# Binding a bacterial nucleoid-associated protein

The target is the bacterial nucleoid-associated protein IPK74_07910.

Target sequence: MPDIDLAELMRQAQQMQETMTMLQRALEQVTVEGSSGAGMVKVKATGGQRIVGIEIDPAALQEDRDMVQDLIVAAVNNALDRAREVAQERMSSMMPPGMLPPGMIPGL

Starting minibinder sequence: MITRRDKERLREIVEEWLRELGLDRRFEVLVNAYRAGSGEVVALIVIVDVRGRRPDDPGMIMIRVEGDDLEEVVRKLRRQKRRELREIRRLAR

Here is the predicted structure of the unmutated complex.
Amino acid sequence: MPDIDLAELMRQAQQMQETMTMLQRALEQVTVEGSSGAGMVKVKATGGQRIVGIEIDPAALQEDRDMVQDLIVAAVNNALDRAREVAQERMSSMMPPGMLPPGMIPGL
Amino acid sequence: MITRRDKERLREIVEEWLRELGLDRRFEVLVNAYRAGSGEVVALIVIVDVRGRRPDDPGMIMIRVEGDDLEEVVRKLRRQKRRELREIRRLAR
Repeated sequence: MPDIDLAELMRQAQQMQETMTMLQRALEQVTVEGSSGAGMVKVKATGGQRIVGIEIDPAALQEDRDMVQDLIVAAVNNALDRAREVAQERMSSMMPPGMLPPGMIPGL
Repeated sequence: MITRRDKERLREIVEEWLRELGLDRRFEVLVNAYRAGSGEVVALIVIVDVRGRRPDDPGMIMIRVEGDDLEEVVRKLRRQKRRELREIRRLAR
């Protein structure tokens, strides 16, 4: 085997770290929207999976409390699922095929 | 070796595109660039919408450009300007 240059391996690791940090920062600035009840509840989440807003159509408030709570939970989960999907898609598009194994980017 | 000034040059190219569209306050440009183990220069550029969102659009444009040196990367980046302007306009609608 050719000798492994430790300094080169460390440089490549640093380049990967810098790329990951850049992408994480970009994703924290991106929002996605999830919804439930045919749009009666809409939730916005960041690509970093933080909820930043909830909008409830007044029509949803005509339902009983348990129904409204279920709609909110569904919209939140939908928004978080979309945030995760966007993060995964964007991360994989920045990496050459085969360089980004599944789950390599923590929290995404 | 790719320096901070080299990265700033790449950023400035894209920021000028945003200024031409009047969108420099709407989007942020993030840049990384490095020389890969293959010897090629890789530039990774992300244009992020920091304000408005479309419900089904994450508000991000991602650009990857590779070349033998920084000048080739810059030339390739400039060559795809028209494509990227179209994407920026789409996000800004």

Every structure here, and every gain, loss or tie, is estimated by computation rather than measured.

## The binder's strands and loops

Step 1 makes the binder replacements G37H, V50N, P55R and M60K. The variant is far less likely to bind, by the model, and has no reliable docked position. In the starting design, M60 on the third strand lies against target A26, L27, V30 and R90, while loop residue P55 rests on target E33. G37 and V50 only graze the target. Lysine at 60 would bring a charge into a mostly nonpolar patch beside an arginine, a plausible cost, though the other replacements may share the blame.

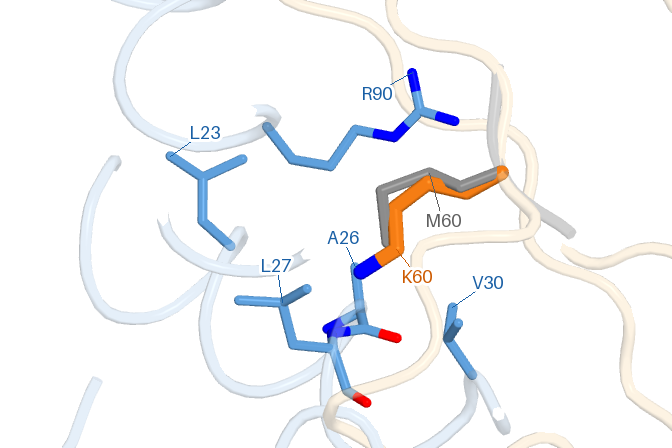
M60K, laid onto the earlier pose near target L23, A26, L27, V30 and R90, with the old side chain gray, the new one orange and target residues blue. Throughout, dashed lines are the polar contacts of just the one model drawn; the description keeps to bonds found in a majority of the models.

Step 2 pairs I45N with R53L and underperforms badly in silico, with no dependable pose. Binder R53, in a loop, had leaned on target T31, whereas I45 on the second strand scarcely reached target M94. Asparagine suits a strand less well than isoleucine, so the damage may lie partly in the binder's own fold.

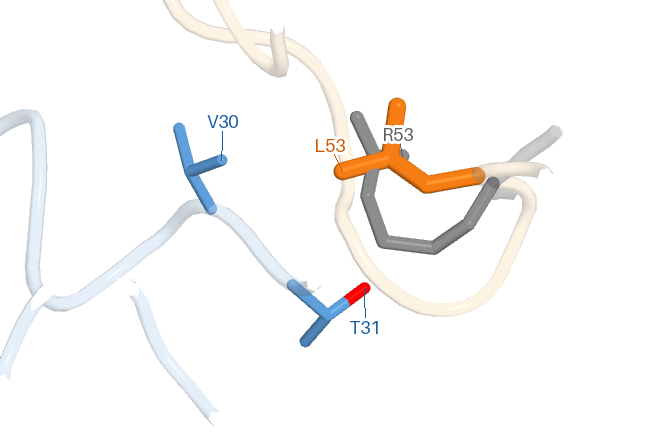
R53L, laid onto the earlier pose beside target V30 and T31.

With Y34L, V48A, D57L and M62A, step 3 is strongly disfavored by the calculation, which cannot place the binder with confidence. Binder Y34 had covered target Q15, V48 had met target A26 and Q29, and M62 had met target R90 and M94. These strand side chains all shrink, probably leaving less surface to bury. Binder D57 was only in marginal contact with target T31.

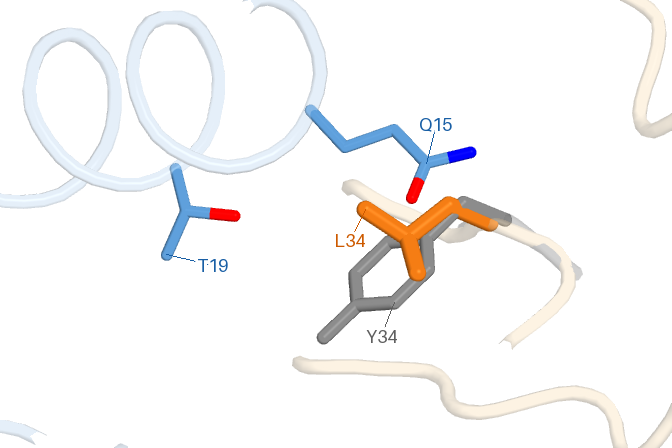
Y34L, laid onto the earlier pose near target Q15 and T19.

## Around target T19 and M94

Step 4 introduces N32R and L44N, and the model finds binding much less likely. Binder N32, on the first strand, had hydrogen-bonded to target T19 and rested against M22. Binder L44, on the second, had fitted against target T19 and M94. No trustworthy pose remains. Arginine may be too long for the close hydrogen bond, and asparagine is a polar stand-in for leucine beside a methionine.

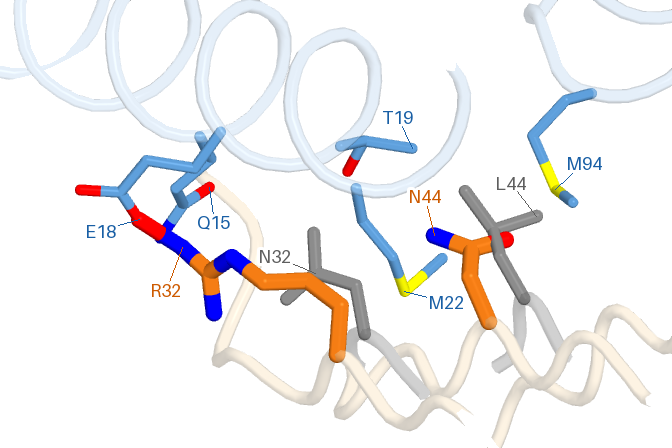
N32R and L44N, with target Q15, E18, T19, M22 and M94.

In step 5, L44P and M62T together fall far short of the running best in silico. Both original side chains touched target M94, and the variant's placement is too uncertain to show what replaces those contacts. Proline lacks the backbone NH that pairs strands in a sheet, which makes L44P the likelier culprit, although this step cannot separate the two.

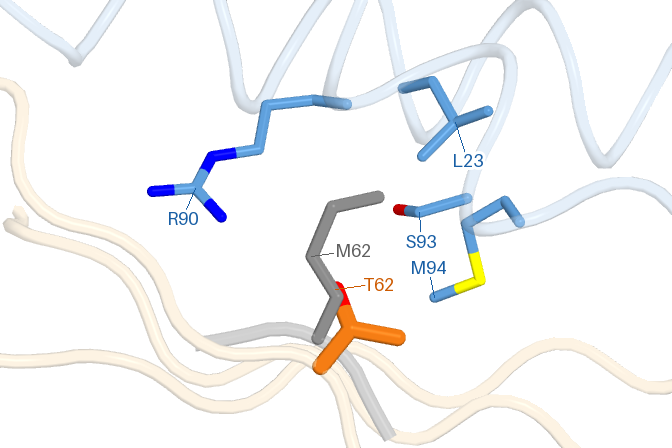
M62T, laid onto the earlier pose near target L23, R90, S93 and M94.

Step 6 combines L44N with P55D. The calculation disfavors it, and again the pose is unreliable. Besides giving up leucine against target T19 and M94, the binder trades a proline resting on target E33 for a negative charge that could repel that glutamate.

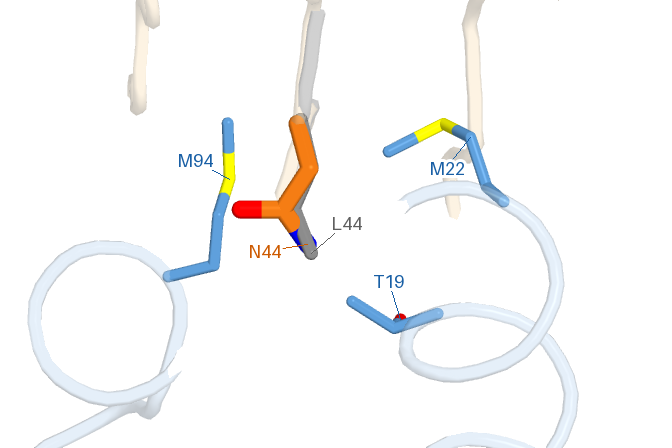
L44N, with target T19, M22 and M94.

## The first strand and its neighboring loops

Step 7 tries E28H, V31F, Y34Q and G59M, giving a design much less likely to bind, by the model. Binder E28 had hydrogen-bonded to target Q29, and Y34 had lain on target Q15. Binder V31 only brushed target M22, and G59 had no lasting contact. With no credible pose, the cause is open: lost contacts and crowding from the larger residues at 31 and 59 are both possible.

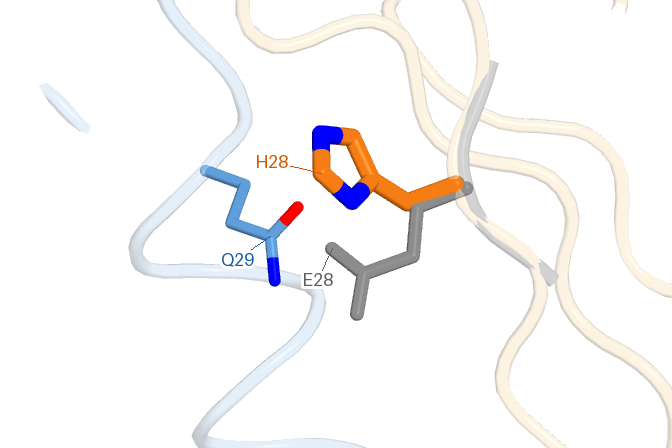
E28H, laid onto the earlier pose beside target Q29.

The replacements in step 8 are N32S and G37D, and the variant underperforms in silico, without a settled pose. Serine may be too short to keep the hydrogen bond from binder position 32 to target T19. Binder G37 sat just within reach of target E8 and Q12, so aspartate there would put like charges close together.

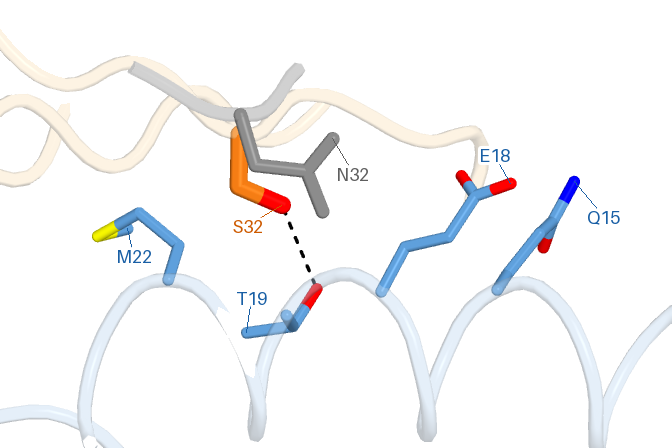
N32S, with target Q15, E18, T19 and M22.

Step 9 brings G37L and G52D, and the calculation favors the result. Where glycine hardly met the target, binder L37 now nestles against target E8 and Q12, and binder R35 gains a backbone hydrogen bond to that Q12. In another loop, binder D52 turns an idle position into a hydrogen bond with target T31 and a salt bridge with target K44. Added packing and complementary charge could each help, and neither is tested alone. Both replacements are carried forward in the new running best.

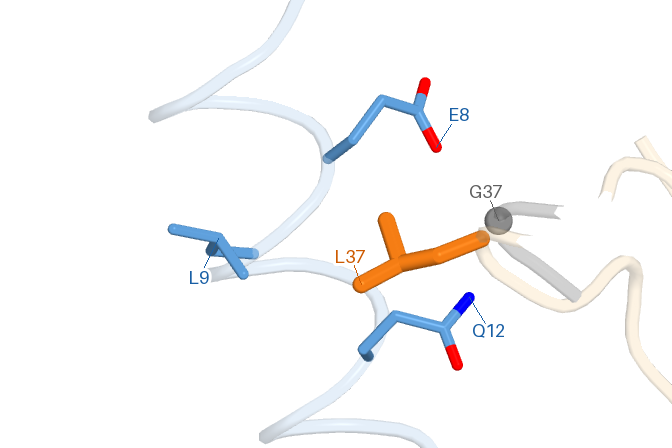
G37L, with target E8, L9 and Q12.

## The sheet against the target's helices

Step 10 applies M1H, L44P, D56G and M62T to the running best. It underperforms by a wide margin in silico and yields no convincing pose. Binder M1 and D56 had no stable target contacts, while L44 and M62 both met target M94. The outcome echoes step 5, and a proline disrupting the second strand is again a reasonable explanation.

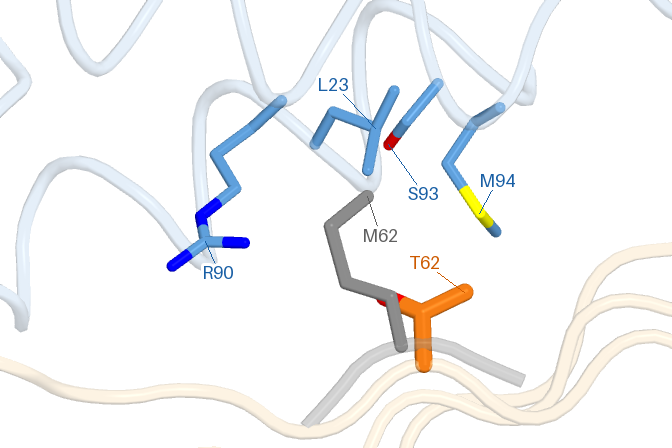
M62T, laid onto the earlier pose beside target L23, R90, S93 and M94.

After L37F and V48G in step 11, the design is far less likely to bind, by the model. Binder F37 keeps leucine's partners, target E8 and Q12. Binder G48, however, loses target A26 and only skims Q29. Binder V46 picks up the A26 contact, but binder M60 loses target L27. The losses point toward V48G, which removes a side chain and puts a flexible residue in a strand, though phenylalanine may also contribute.

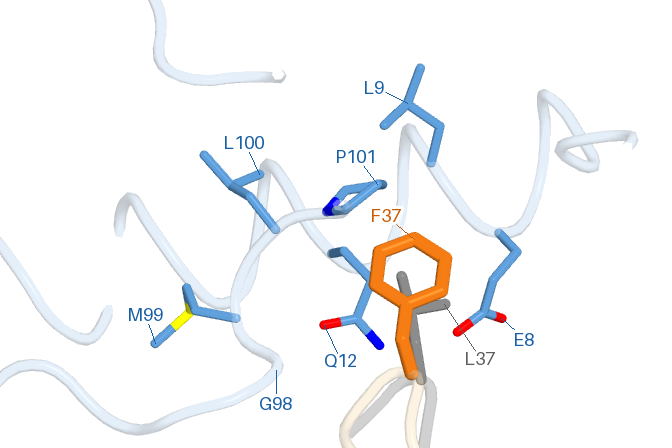
L37F, with target E8, L9, Q12, G98, M99, L100 and P101.

Step 12, comprising K7L, L30F, V48M and P55V, is heavily disfavored by the calculation and cannot be docked reliably. Binder L30 had lain against target M22, R25 and A26, with binder V48 also meeting A26. Enlarging both may overfill that space. The variant also removes the charge behind the salt bridge from binder K7, on the first helix, to target E18, and the proline that met target E33.

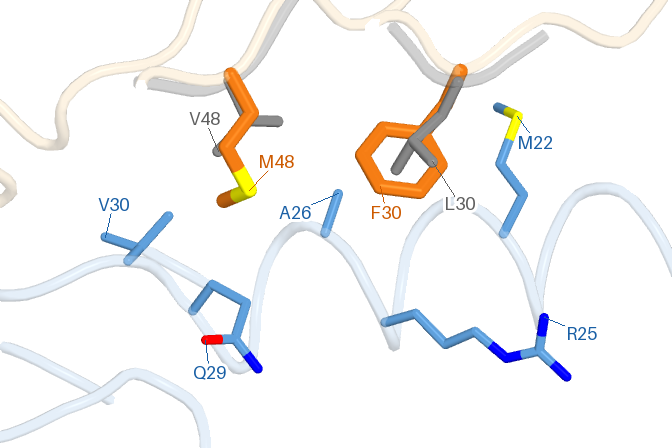
L30F and V48M, with target M22, R25, A26, Q29 and V30.

## Polar contacts and nearby packing

Step 13 makes E28Q, R35E, L44M and M62L, and it trails the running best in silico. In the running best, binder E28 forms a salt bridge with target R25 as well as its hydrogen bond to Q29. Neutral glutamine keeps only the hydrogen bond. Binder E35 retains the backbone bond to target Q12 and adds one to R11, while M44 and L62 keep their predecessors' partners. The missing salt bridge is the visible loss, although the same partners need not mean an equally good fit.

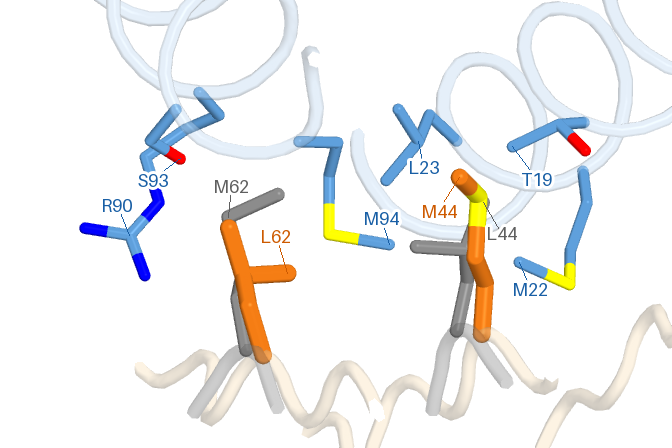
M62L and L44M, with target T19, M22, L23, R90, S93 and M94.

For step 14, with K7E, A36G, D49A and M62L, the model rates binding as less likely. Reversing the charge at binder position 7 ends its salt bridge with target E18. Binder positions 36 and 49 stay peripheral, and L62 still meets target R90 and M94. Elsewhere, binder E28 loses its hydrogen bond to target Q29, V48 loses target A26, and D52 loses its bridge to target K44. Such scattered losses suggest a shift in how the binder sits.

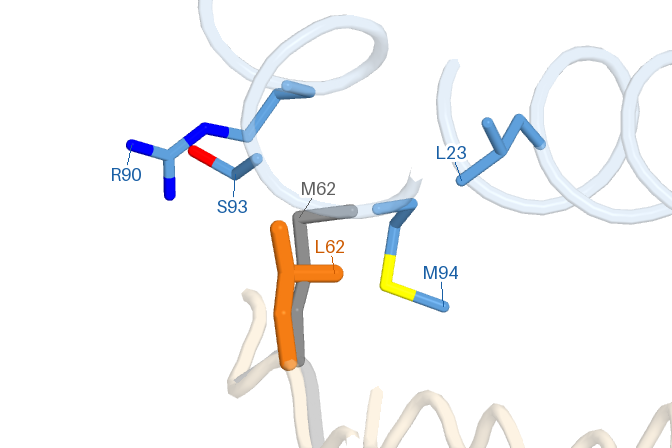
M62L, with target L23, R90, S93 and M94.

Step 15 tests M1H, L30M, V50T and R54K and performs about level with the running best in silico. Binder M30 meets the same target M22, R25 and A26 as leucine, suggesting that a flexible nonpolar chain fits here too. The rest is marginal: binder H1 grazes target R11, T50 drifts from target Q29, and K54 still only brushes target T31. None of these replacements is kept.

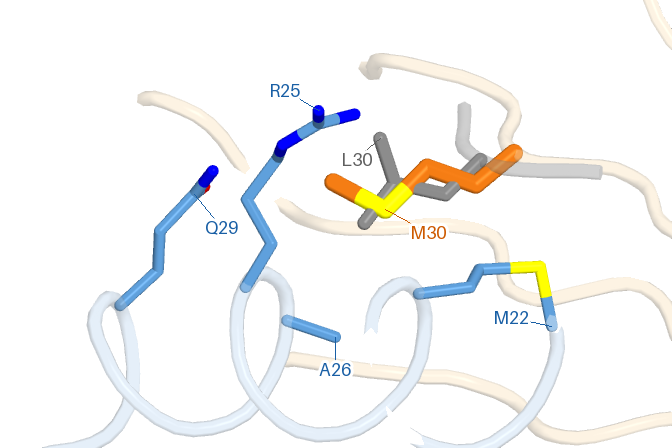
L30M, with target M22, R25, A26 and Q29.

Y34F, R35K, L44T and D49N make up step 16, which the calculation disfavors. Binder F34 touches target Q12 as well as Q15, but K35 lacks the backbone hydrogen bond to Q12, which binder L37 now makes. Binder T44 keeps target T19 and exchanges M94 for M22, while binder M62 gains target L23 and N49 remains peripheral. Threonine's shorter reach may matter, but this mix of gains and losses does not clearly explain the result.

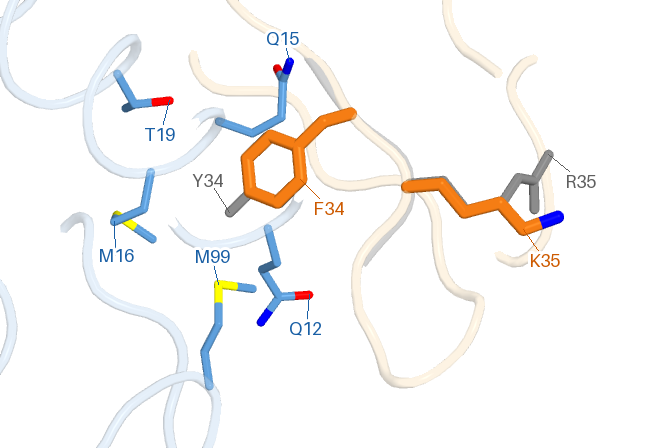
Y34F and R35K, with target Q12, Q15, M16, T19 and M99.

## The third strand and target R90 to P96

Step 17 combines M1D, L30M, M60L and M62T, and it outperforms the running best in silico by a large margin. Binder T62 keeps contact with target R90 and M94 and adds a hydrogen bond to S93, as its hydroxyl allows and methionine did not. Binder L60 retains target L27 and R90 but gives up A26 and V30. Binder M30 keeps leucine's partners, and D1 has no regular contact.

New packing also appears between binder L37 and target L9, binder P58 and target V86, and binder R64 and target M95. Meanwhile, the salt bridges from binder K7 and D52 disappear, so neither seems essential. Shorter side chains at 60 and 62 may let the sheet sit more snugly, though no replacement is isolated. The presence of M62T here strengthens the suspicion against L44P in steps 5 and 10. All four replacements are kept.

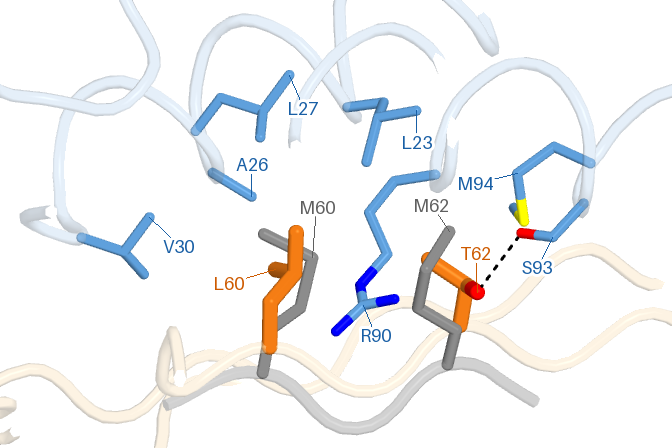
M60L and M62T, with target L23, A26, L27, V30, R90, S93 and M94.

## What the target asks of a binder

The design from step 17 is the best overall, carrying M1D, L30M, G37L, G52D, M60L and M62T. It has a confidently modelled interface and is far more likely to bind than the starting design, by the model.

Final sequence: DITRRDKERLREIVEEWLRELGLDRRFEVMVNAYRALSGEVVALIVIVDVRDRRPDDPGLITIRVEGDDLEEVVRKLRRQKRRELREIRRLAR

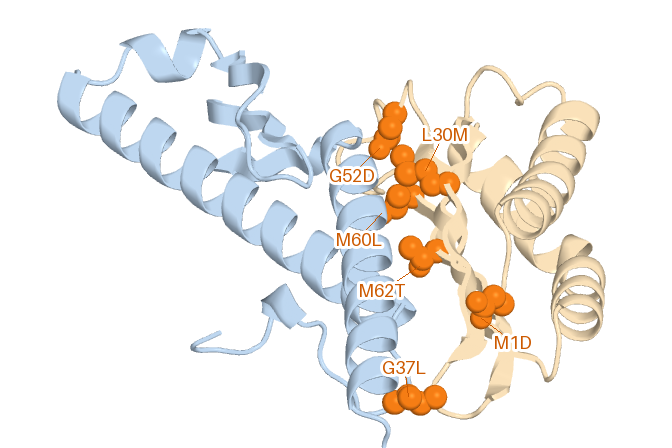
The final complex, with the target pale blue, the binder pale orange and the side chains that differ from the start as orange spheres.

The predictions favor a binder sheet that lays medium-sized nonpolar side chains against the target's helices. These are methionine or leucine at 30 for target M22, R25 and A26, leucine at 44 for target T19 and M94, valine at 48 for target A26 and Q29, and leucine at 60 for target L27 and R90. Binder L37 extends the packing to target E8, L9 and Q12, Y34 covers target Q15, and prolines at 55 and 58 meet target E33 and V86.

Among polar contacts, the favored design has binder E28 pairing with target R25 and Q29, N32 hydrogen-bonding to target Q15 and T19, T62 to target S93, and R64 to the backbone of target M94.

The calculations argue against proline or small polar residues at binder position 44, lysine at 60, shrinking or enlarging V48, and acidic residues facing target E8 or E33. Because every step changes several residues, these preferences remain inferences from predicted combinations.